Designing a nanobody against a YdhG-like protein

The target is a YdhG-like domain-containing protein from Winkia.

Target sequence: MADISIFKDFIASVSEGEARDSYAGLLEWVATKFPELEPVIKWNKPMFLLDGTFIFGLYAATKHMSVAVEKNIFEQFLPKIEQAGYTHGKKLFRIRYDQETNYDLLEEILRAQIEDKRGLDRFWK

Starting nanobody, numbered sequentially along its chain: QLQLVESGGGLVQAGGSMRLSCAASRNIFPYSMGWHRQAPGKQRELVAKIKVGVIEYADSVKGRFTISRDNTKNTVYLQMNSLKVEDTAVYYCAAYASSLLGDYWGQGTQVTVSS

Co-folded model of the target and the binder:
């Protein structure tokens, strides 16, 4: 059982109901699916690290959560992100709380981040 | 807040088939979903659970029961084949939010398997 209690205040900041359930559920899914990742708070943001290197961030807004990964991996997956129906910025994409979460895509992205960062010792690539 | 309503239960002969449905009042995609059952005088037990990418069954129903979900209809199904008298129980639908936030439960639907 994954422990996401470190993120409890961030989870509580999201509206009760579907939004809070989606945000907490995705954070727990990452922690459970990838137990090698360490949940941390950096720059007042929920993040998951591999051996001190940045893998995945999930940032709550009022109507959506933003997924943050490294730019090279974001660019690699941009066609699939767009096919999933997600809006995006330069290296973040947005999953609305009323929008289906594409866990298969997230798993692909997370695995690519982990493999790309394996053996590295710097936080950012 | 999330409401779950089971349907499709009833009387069936041993060896028969039945499909249960669980209609949700809103989007189910945030949740792992499951079916539990409680026979008279017994504790409630897990029957089947569908997580993202992973399906789990109780040993007593493997090969006979199939859980599925249709997120576009906000519905979870339990297909029950080769039914046995031992499958007689009230069947409950569950939605698992997270270990931090707790779970949602339906009111149950009776399944009775006659010999």
């Amino acid at each position: 059982m994954a422990d996401i209690s470190i993120f409890k205040d961030f989870i509580a900041s999201v509206s009760e109901g579907e939004a809070r359930d989606s945000y907490a559920g995705l954070l727990e899914w990452v922690a459970t699916k990838f137990p090698e990742l360490e949940p941390v708070i950096k720059w007042n943001k929920p993040m998951f690290l591999l051996d001190g290197t940045f893998i995945f961030g999930l940032y709550a807004a009022t109507k959506h959560m933003s997924v943050a990964v490294e730019k090279n991996i974001f660019e690699q997956f941009l066609p699939k992100i767009e096919q999933a129906g997600y809006t995006h910025g330069k290296k973040l994409f947005r999953i609305r709380y009323d929008q289906e979460t594409n866990y298969d895509l997230l798993e692909e992205i997370l695995r690519a981040q982990i493999e790309d960062k394996r053996g590295l010792d710097r936080f950012w690539k | 807040q999330l409401q779950l309503v089971e349907s499709g239960g009833g009387l069936v002969q041993a060896g028969g088939s039945m499909r249960l449905s669980c209609a949700a009042s809103r989007n189910i995609f945030p949740y792992s979903m499951g079916w539990h059952r409680q026979a008279p005088g017994k504790q409630r037990e897990l029957v089947a659970k569908i997580k993202v990418g992973v399906i789990e069954y109780a040993d007593s129903v493997k090969g006979r029961f199939t859980i599925s979900r249709d997120n576009t209809k906000n519905t979870v199904y339990l297909q029950m084949n080769s039914l046995k008298v031992e499958d007689t129980a009230v069947y409950y639908c569950a939605a698992y939010a997270s270990s931090l936030l707790g779970d949602y439960w339906g009111q149950g639907t009776q399944v009775t398997v006659s010999s």

Every structure and binding outcome here is a computed prediction, not a measurement.

Suppose the starting design, our baseline, acquires S99T+Y104V. Which way would binding move?

Prediction: Downward, most likely. In the baseline, binder Ser99 and Tyr104, both in CDR3, hydrogen-bond to target Glu28 and Asp21 respectively. Threonine keeps a hydroxyl but adds a branch, while valine's side chain cannot hydrogen-bond. The variant cannot be placed reliably, so either mutation could be responsible.

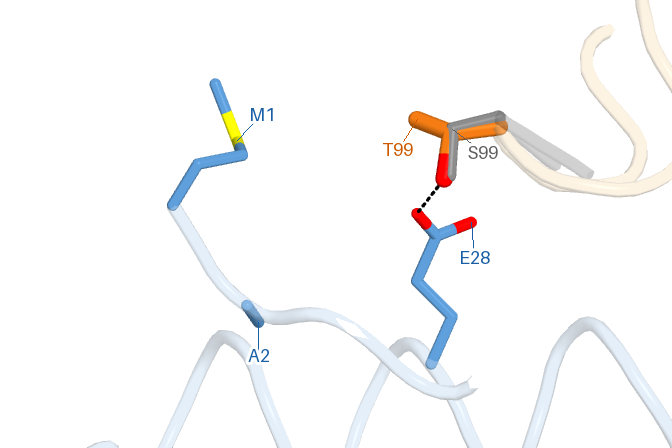
S99T beside target Met1, Ala2 and Glu28, with the old side chain gray, the new one orange and the target's residues blue. The close-ups each come from a single predicted structure, whose polar contacts are dashed; only those that persist from model to model count as bonds in the text.

If R26T+L101Y were made, would you call the result a stronger or weaker binder?

Prediction: Weaker. Binder Arg26 in CDR1 only grazes target Gly17 and Glu18, while Leu101 in CDR3 rests against target Arg20 and Ala24. The new arrangement is uncertain, but losing a positive charge near an acid or crowding the helix with a ring might hurt.

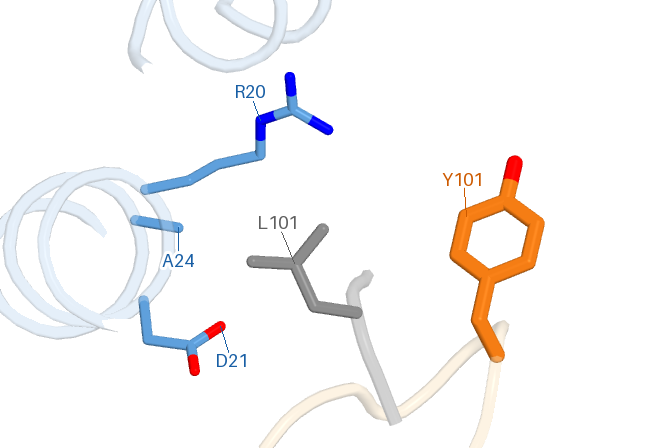
L101Y laid onto the baseline pose, near target Arg20, Asp21 and Ala24.

Can you tell me whether the Y96T variant binds more tightly or more loosely than the baseline?

Prediction: Far more tightly. Neither side chain at this CDR3 position holds a steady contact with the target. Nearby, however, binder Ala97 now meets target Asp21, and binder Ser98 touches target Ala24 and hydrogen-bonds to Glu28, although some contacts elsewhere go. Removing the ring may let the loop settle against the helix. Y96T joins the baseline.

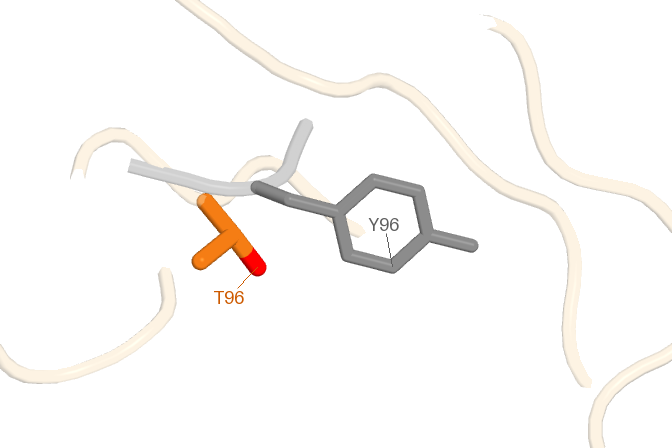
Y96T, with no target residue close enough to draw.

If this baseline acquires Y31F+A97L, in which direction does binding go?

Prediction: Sharply downward, most likely. Binder Tyr31 in CDR1 hydrogen-bonds to target Asp21, which binder Ala97 also touches. Phenylalanine lacks the bonding hydroxyl, and leucine may not fit where alanine does. No dependable pose emerges to check either idea.

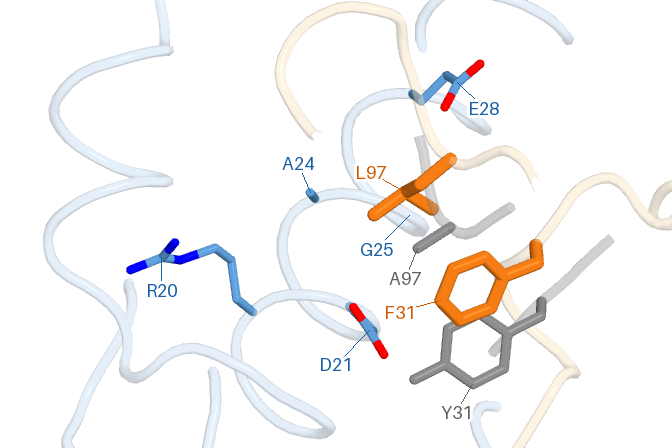
Y31F+A97L near target Arg20, Asp21 and Ala24.

Would you expect K51Y+G53D to make a stronger or weaker binder?

Prediction: Much stronger. Neither CDR2 position had a steady target contact. Now the pose shifts: binder Tyr51 lies against target Met1 and Thr32 and hydrogen-bonds to the backbone of Trp29, while binder Asp53 just brushes target Lys33. Binder Phe29 leaves target Gln99 and Glu100 for Trp29 and Tyr103. More nonpolar packing plausibly helps, though the mutations share the credit. Both are carried forward.

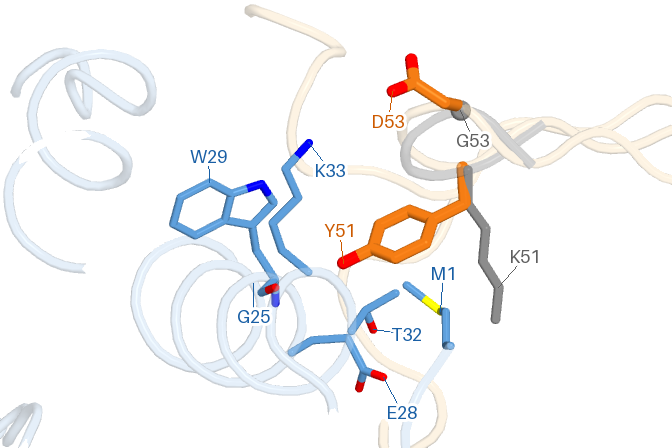
K51Y+G53D, with the old binder laid onto the new pose, near target Met1, Trp29, Thr32 and Lys33.

Does the P30L+L100S variant hold the target more tightly or more loosely than this baseline?

Prediction: Far more loosely. Binder Pro30 in CDR1 sits against target Tyr103, and Leu100 in CDR3 covers target Ile4, Ser5 and Lys8. Small, polar serine probably covers that patch poorly, but the variant's placement is unresolved and the proline replacement may also matter.

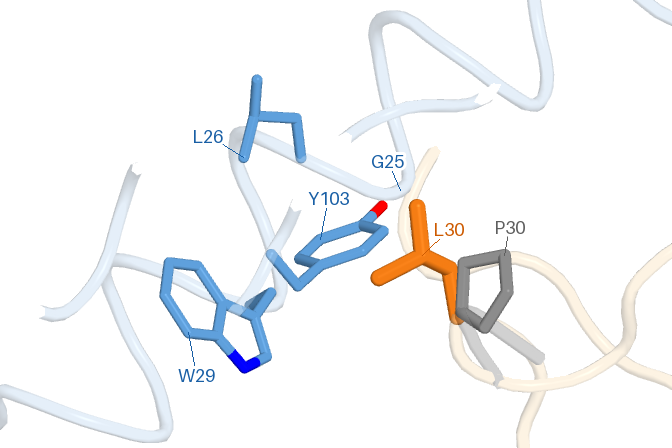
P30L laid onto the baseline pose, near target Gly25, Trp29 and Tyr103.

Imagine the baseline with F29V alone. Where would binding move?

Prediction: Downward, most likely. Binder Phe29 in CDR1 touches both Trp29 and Tyr103 of the target, whereas valine reaches only Tyr103. New contacts elsewhere do not compensate, which suggests that a ring spanning both aromatic residues is valuable.

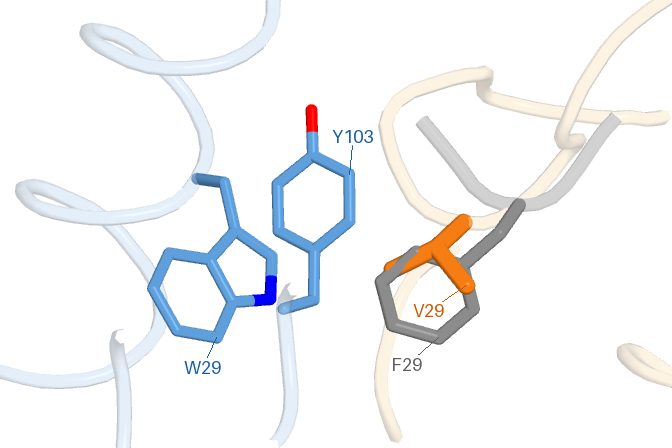
F29V beside target Trp29 and Tyr103.

With P30F+S98P, would you call the binder stronger or weaker?

Prediction: Much weaker. Proline cannot reproduce the hydrogen bond from binder Ser98 to target Glu28, and it restricts the CDR3 backbone. Phenylalanine may also be too bulky for binder Pro30's place against target Tyr103. Without a trustworthy pose, both explanations remain guesses.

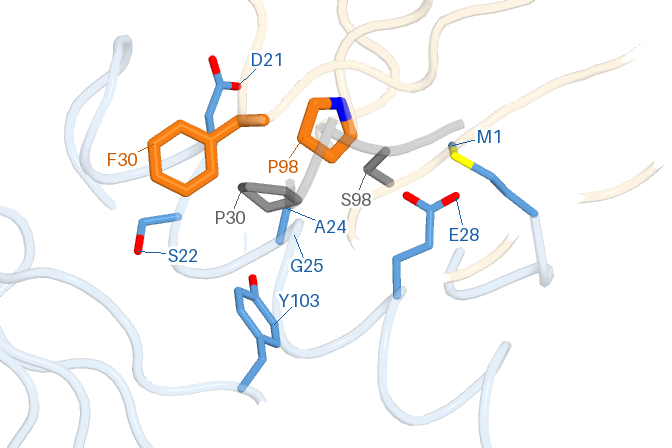
P30F+S98P near target Asp21, Gly25, Glu28 and Tyr103.

Would you say the S98F+S99W variant binds more tightly or more loosely than the baseline?

Prediction: Far more loosely, unfortunately. Both CDR3 serines hydrogen-bond to target Glu28, Ser99 through its backbone. Adjacent large rings probably obstruct this close approach, and the variant finds no convincing seat on the target.

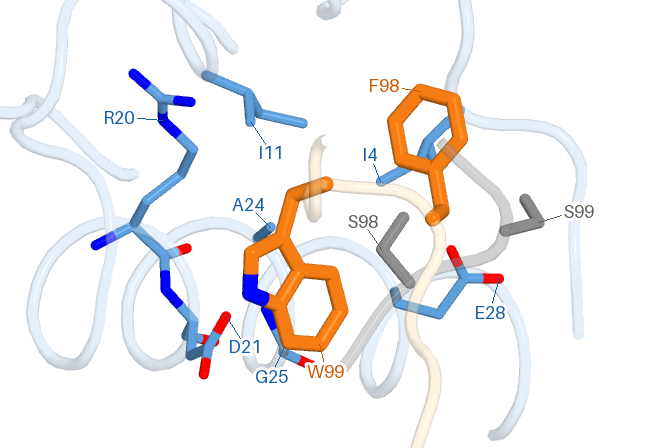
S98F+S99W laid onto the baseline pose, near target Ile4, Ala24 and Glu28.

Suppose the baseline takes on F29M+L100H. Which way does binding go?

Prediction: Steeply downward, most likely. The pose shifts, and binder Met29, like valine before it, keeps target Tyr103 but loses Trp29. Binder His100 makes no lasting contact, where leucine covered target Ile4, Ser5 and Lys8. Either loss of packing could contribute.

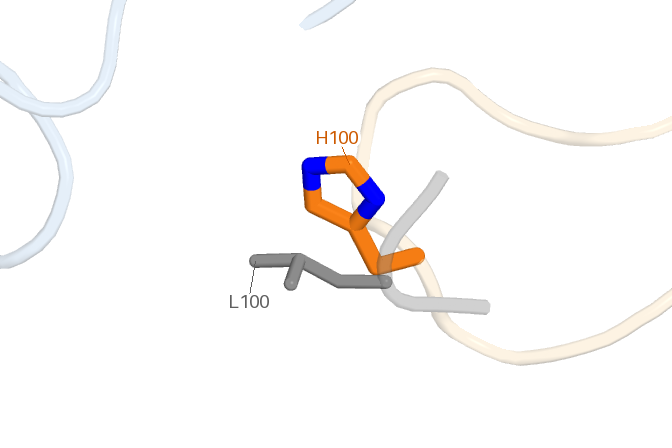
L100H, with the old binder laid onto the new pose and no target residue close enough to draw.

If T96L+L101D were made, would the binder be stronger or weaker?

Prediction: Much weaker. In the baseline's CDR3, Thr96 now touches target Met1, and Leu101 leans on target Arg20. Aspartate might seem a good partner for arginine, but it sacrifices nonpolar surface and brings negative charge near target Asp21. Leucine also returns bulk to binder position 96. The variant's pose is too uncertain to separate these effects.

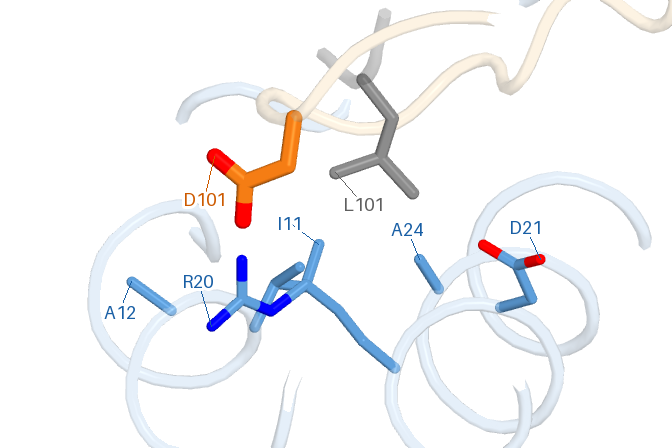
L101D laid onto the baseline pose, near target Ile11, Arg20 and Asp21.

Can you tell me whether Y51V+Y104I tightens or loosens binding?

Prediction: It loosens it greatly. Binder Tyr51 contacts target Met1, Thr32 and the Trp29 backbone, while binder Tyr104 lies against target Asp21 and hydrogen-bonds to it. Both replacements are shorter and lack a hydroxyl, which may be why no reliable pose appears.

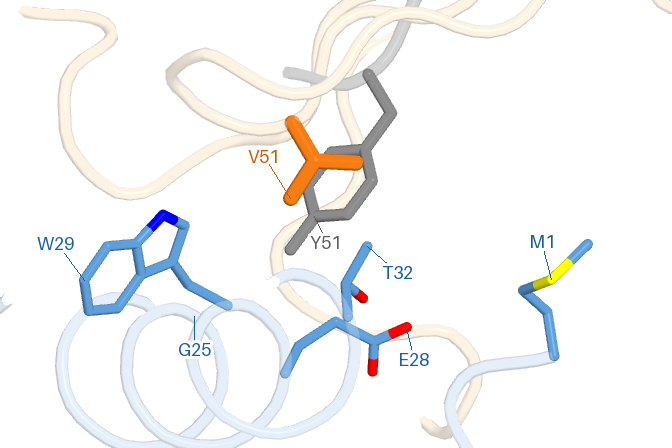
Y51V near target Met1, Trp29 and Thr32.

Were the baseline to acquire Y51R+S98F, where would binding head?

Prediction: Far downward, most likely. Binder Arg51 trades tyrosine's contacts for target Glu28, Trp29 and the Gly25 backbone. Binder Phe98 spreads over target Ile4, Ile11, Ala24 and their neighbours, but gives up serine's hydrogen bond to Glu28. Binder Phe29 also loses target Trp29. The new packing apparently cannot repay what it displaces.

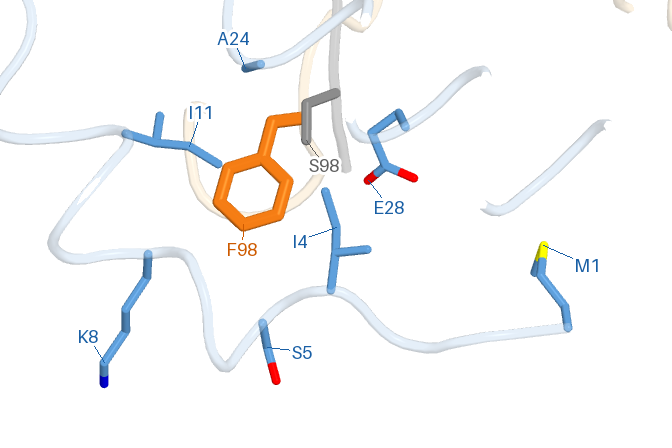
S98F among target Ile4, Lys8, Ile11, Ala24 and Glu28.

Would you call a P30V+Y104H variant stronger or weaker?

Prediction: Neither; it is comparable to before. Binder Val30 keeps target Tyr103 and adds Gly25. Binder His104 preserves the hydrogen bond to target Asp21 but not tyrosine's packing there. The effects may be small or may cancel, and the baseline stays.

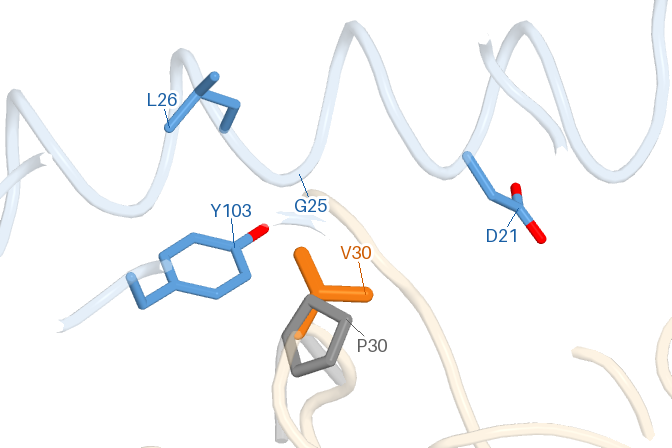
P30V near target Asp21, Gly25 and Tyr103.

Does the P30I+V52L variant bind more tightly or more loosely than the baseline?

Prediction: More tightly. Binder Ile30 reaches target Asp21 and Gly25 as well as Tyr103. In CDR2, Val52 only skimmed target Trp29, whereas leucine rests on both Trp29 and Thr32. This fuller packing seems to outweigh the hydrogen bonds lost by binder Tyr51 and Ser99. Both mutations enter the baseline.

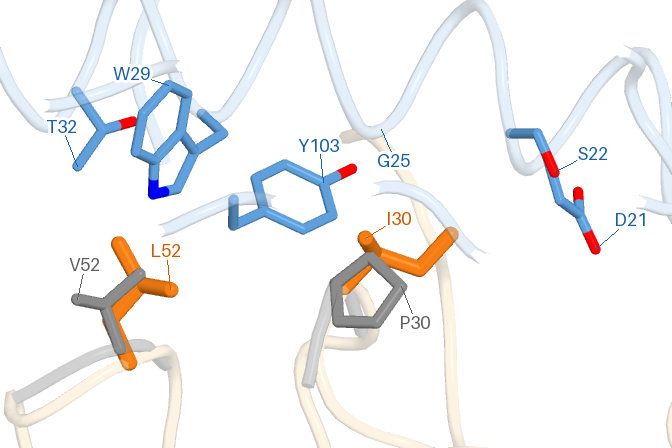
P30I+V52L near target Asp21, Gly25, Trp29, Thr32 and Tyr103.

If this baseline acquires Y104K, which way would binding move?

Prediction: Probably nowhere; it stays flat. Lysine hardly reaches target Asp21, giving up tyrosine's hydrogen bond and packing. Meanwhile binder Arg26 gains a salt bridge to target Glu18, which may compensate. The baseline keeps Tyr104.

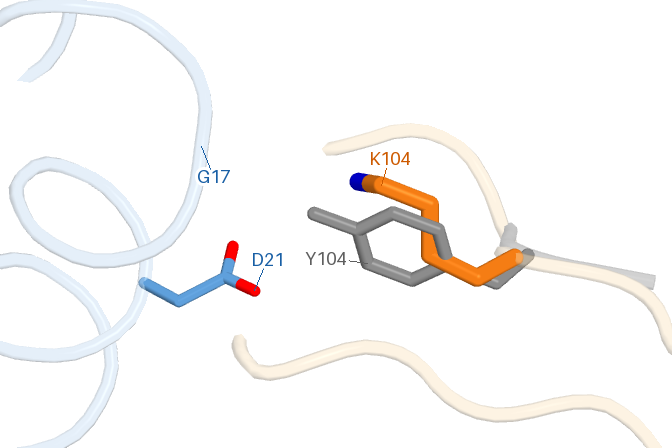
Y104K near target Gly17 and Asp21.

If T96A+L100I were made, would you expect a stronger or weaker binder?

Prediction: Neither; about the same. At binder position 96, alanine grazes target Met1 just as threonine does. Binder Ile100 keeps target Ser5 and Lys8 and exchanges Ile4 for Ile11. Binder Ser99 regains hydrogen bonding to target Glu28, while binder Leu52 loses target Thr32. These conservative mutations appear tolerated, but are not kept.

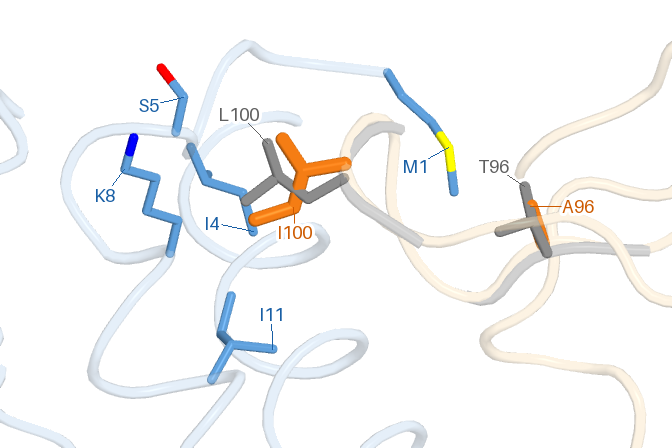
T96A+L100I near target Met1, Ser5, Lys8 and Ile11.

Would you say the Y31H+T96M variant binds more tightly or more loosely than the baseline?

Prediction: Far more loosely. Binder His31 loses tyrosine's hydrogen bond and packing with target Asp21. Binder Met96 gains a firmer contact with target Met1, but binder Phe29 slips off target Trp29. The lost Asp21 contact is a plausible cause, as is added bulk in CDR3.

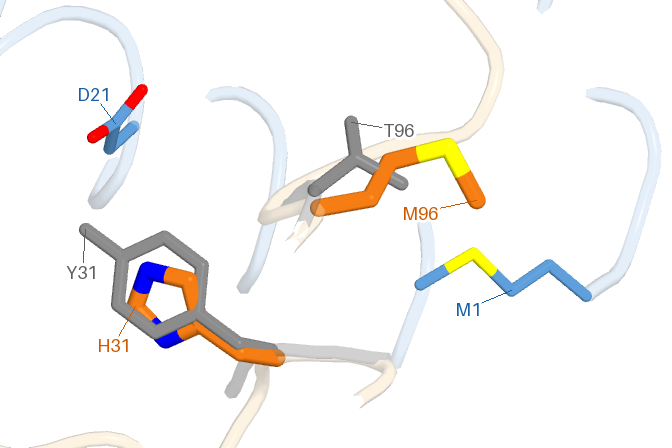
Y31H+T96M near target Met1 and Asp21.

The best design overall carries P30I+K51Y+V52L+G53D+Y96T. Its interface is modelled with confidence, and it is predicted to bind far better than the start.

Final sequence: QLQLVESGGGLVQAGGSMRLSCAASRNIFIYSMGWHRQAPGKQRELVAKIYLDVIEYADSVKGRFTISRDNTKNTVYLQMNSLKVEDTAVYYCAATASSLLGDYWGQGTQVTVSS

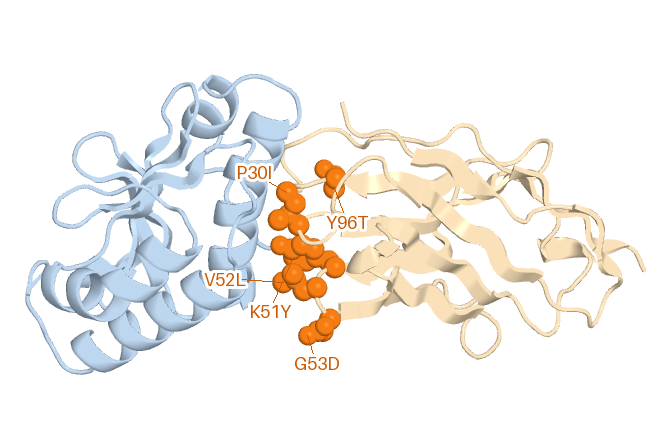
The whole final complex, with the target pale blue, the binder pale orange and the side chains that differ from the start as orange spheres.

What, then, does this target want? Around target Gly25, Trp29, Thr32 and Tyr103, the predictions favor nonpolar packing from the binder: a phenylalanine ring at 29, a beta-branched side chain at 30, tyrosine at 51 and leucine at 52. For the target's acidic Asp21 and Glu28, they favor hydroxyl donors, supplied by binder Tyr31 and Ser98. In CDR3 they favor small residues from 96 to 99, followed by aliphatic ones at 100 and 101 to cover the target's Ile4 to Lys8 patch and Arg20. Binder position 104 is more forgiving, accepting histidine or lysine.

The predictions argue against shrinking binder Phe29, removing the Tyr31 hydroxyl, replacing Tyr51 with valine or arginine, crowding positions 96 to 99, or making 100 and 101 polar. Only Y96T, F29V and Y104K were tried alone, so the other preferences are inferred from paired mutations and modelled contacts.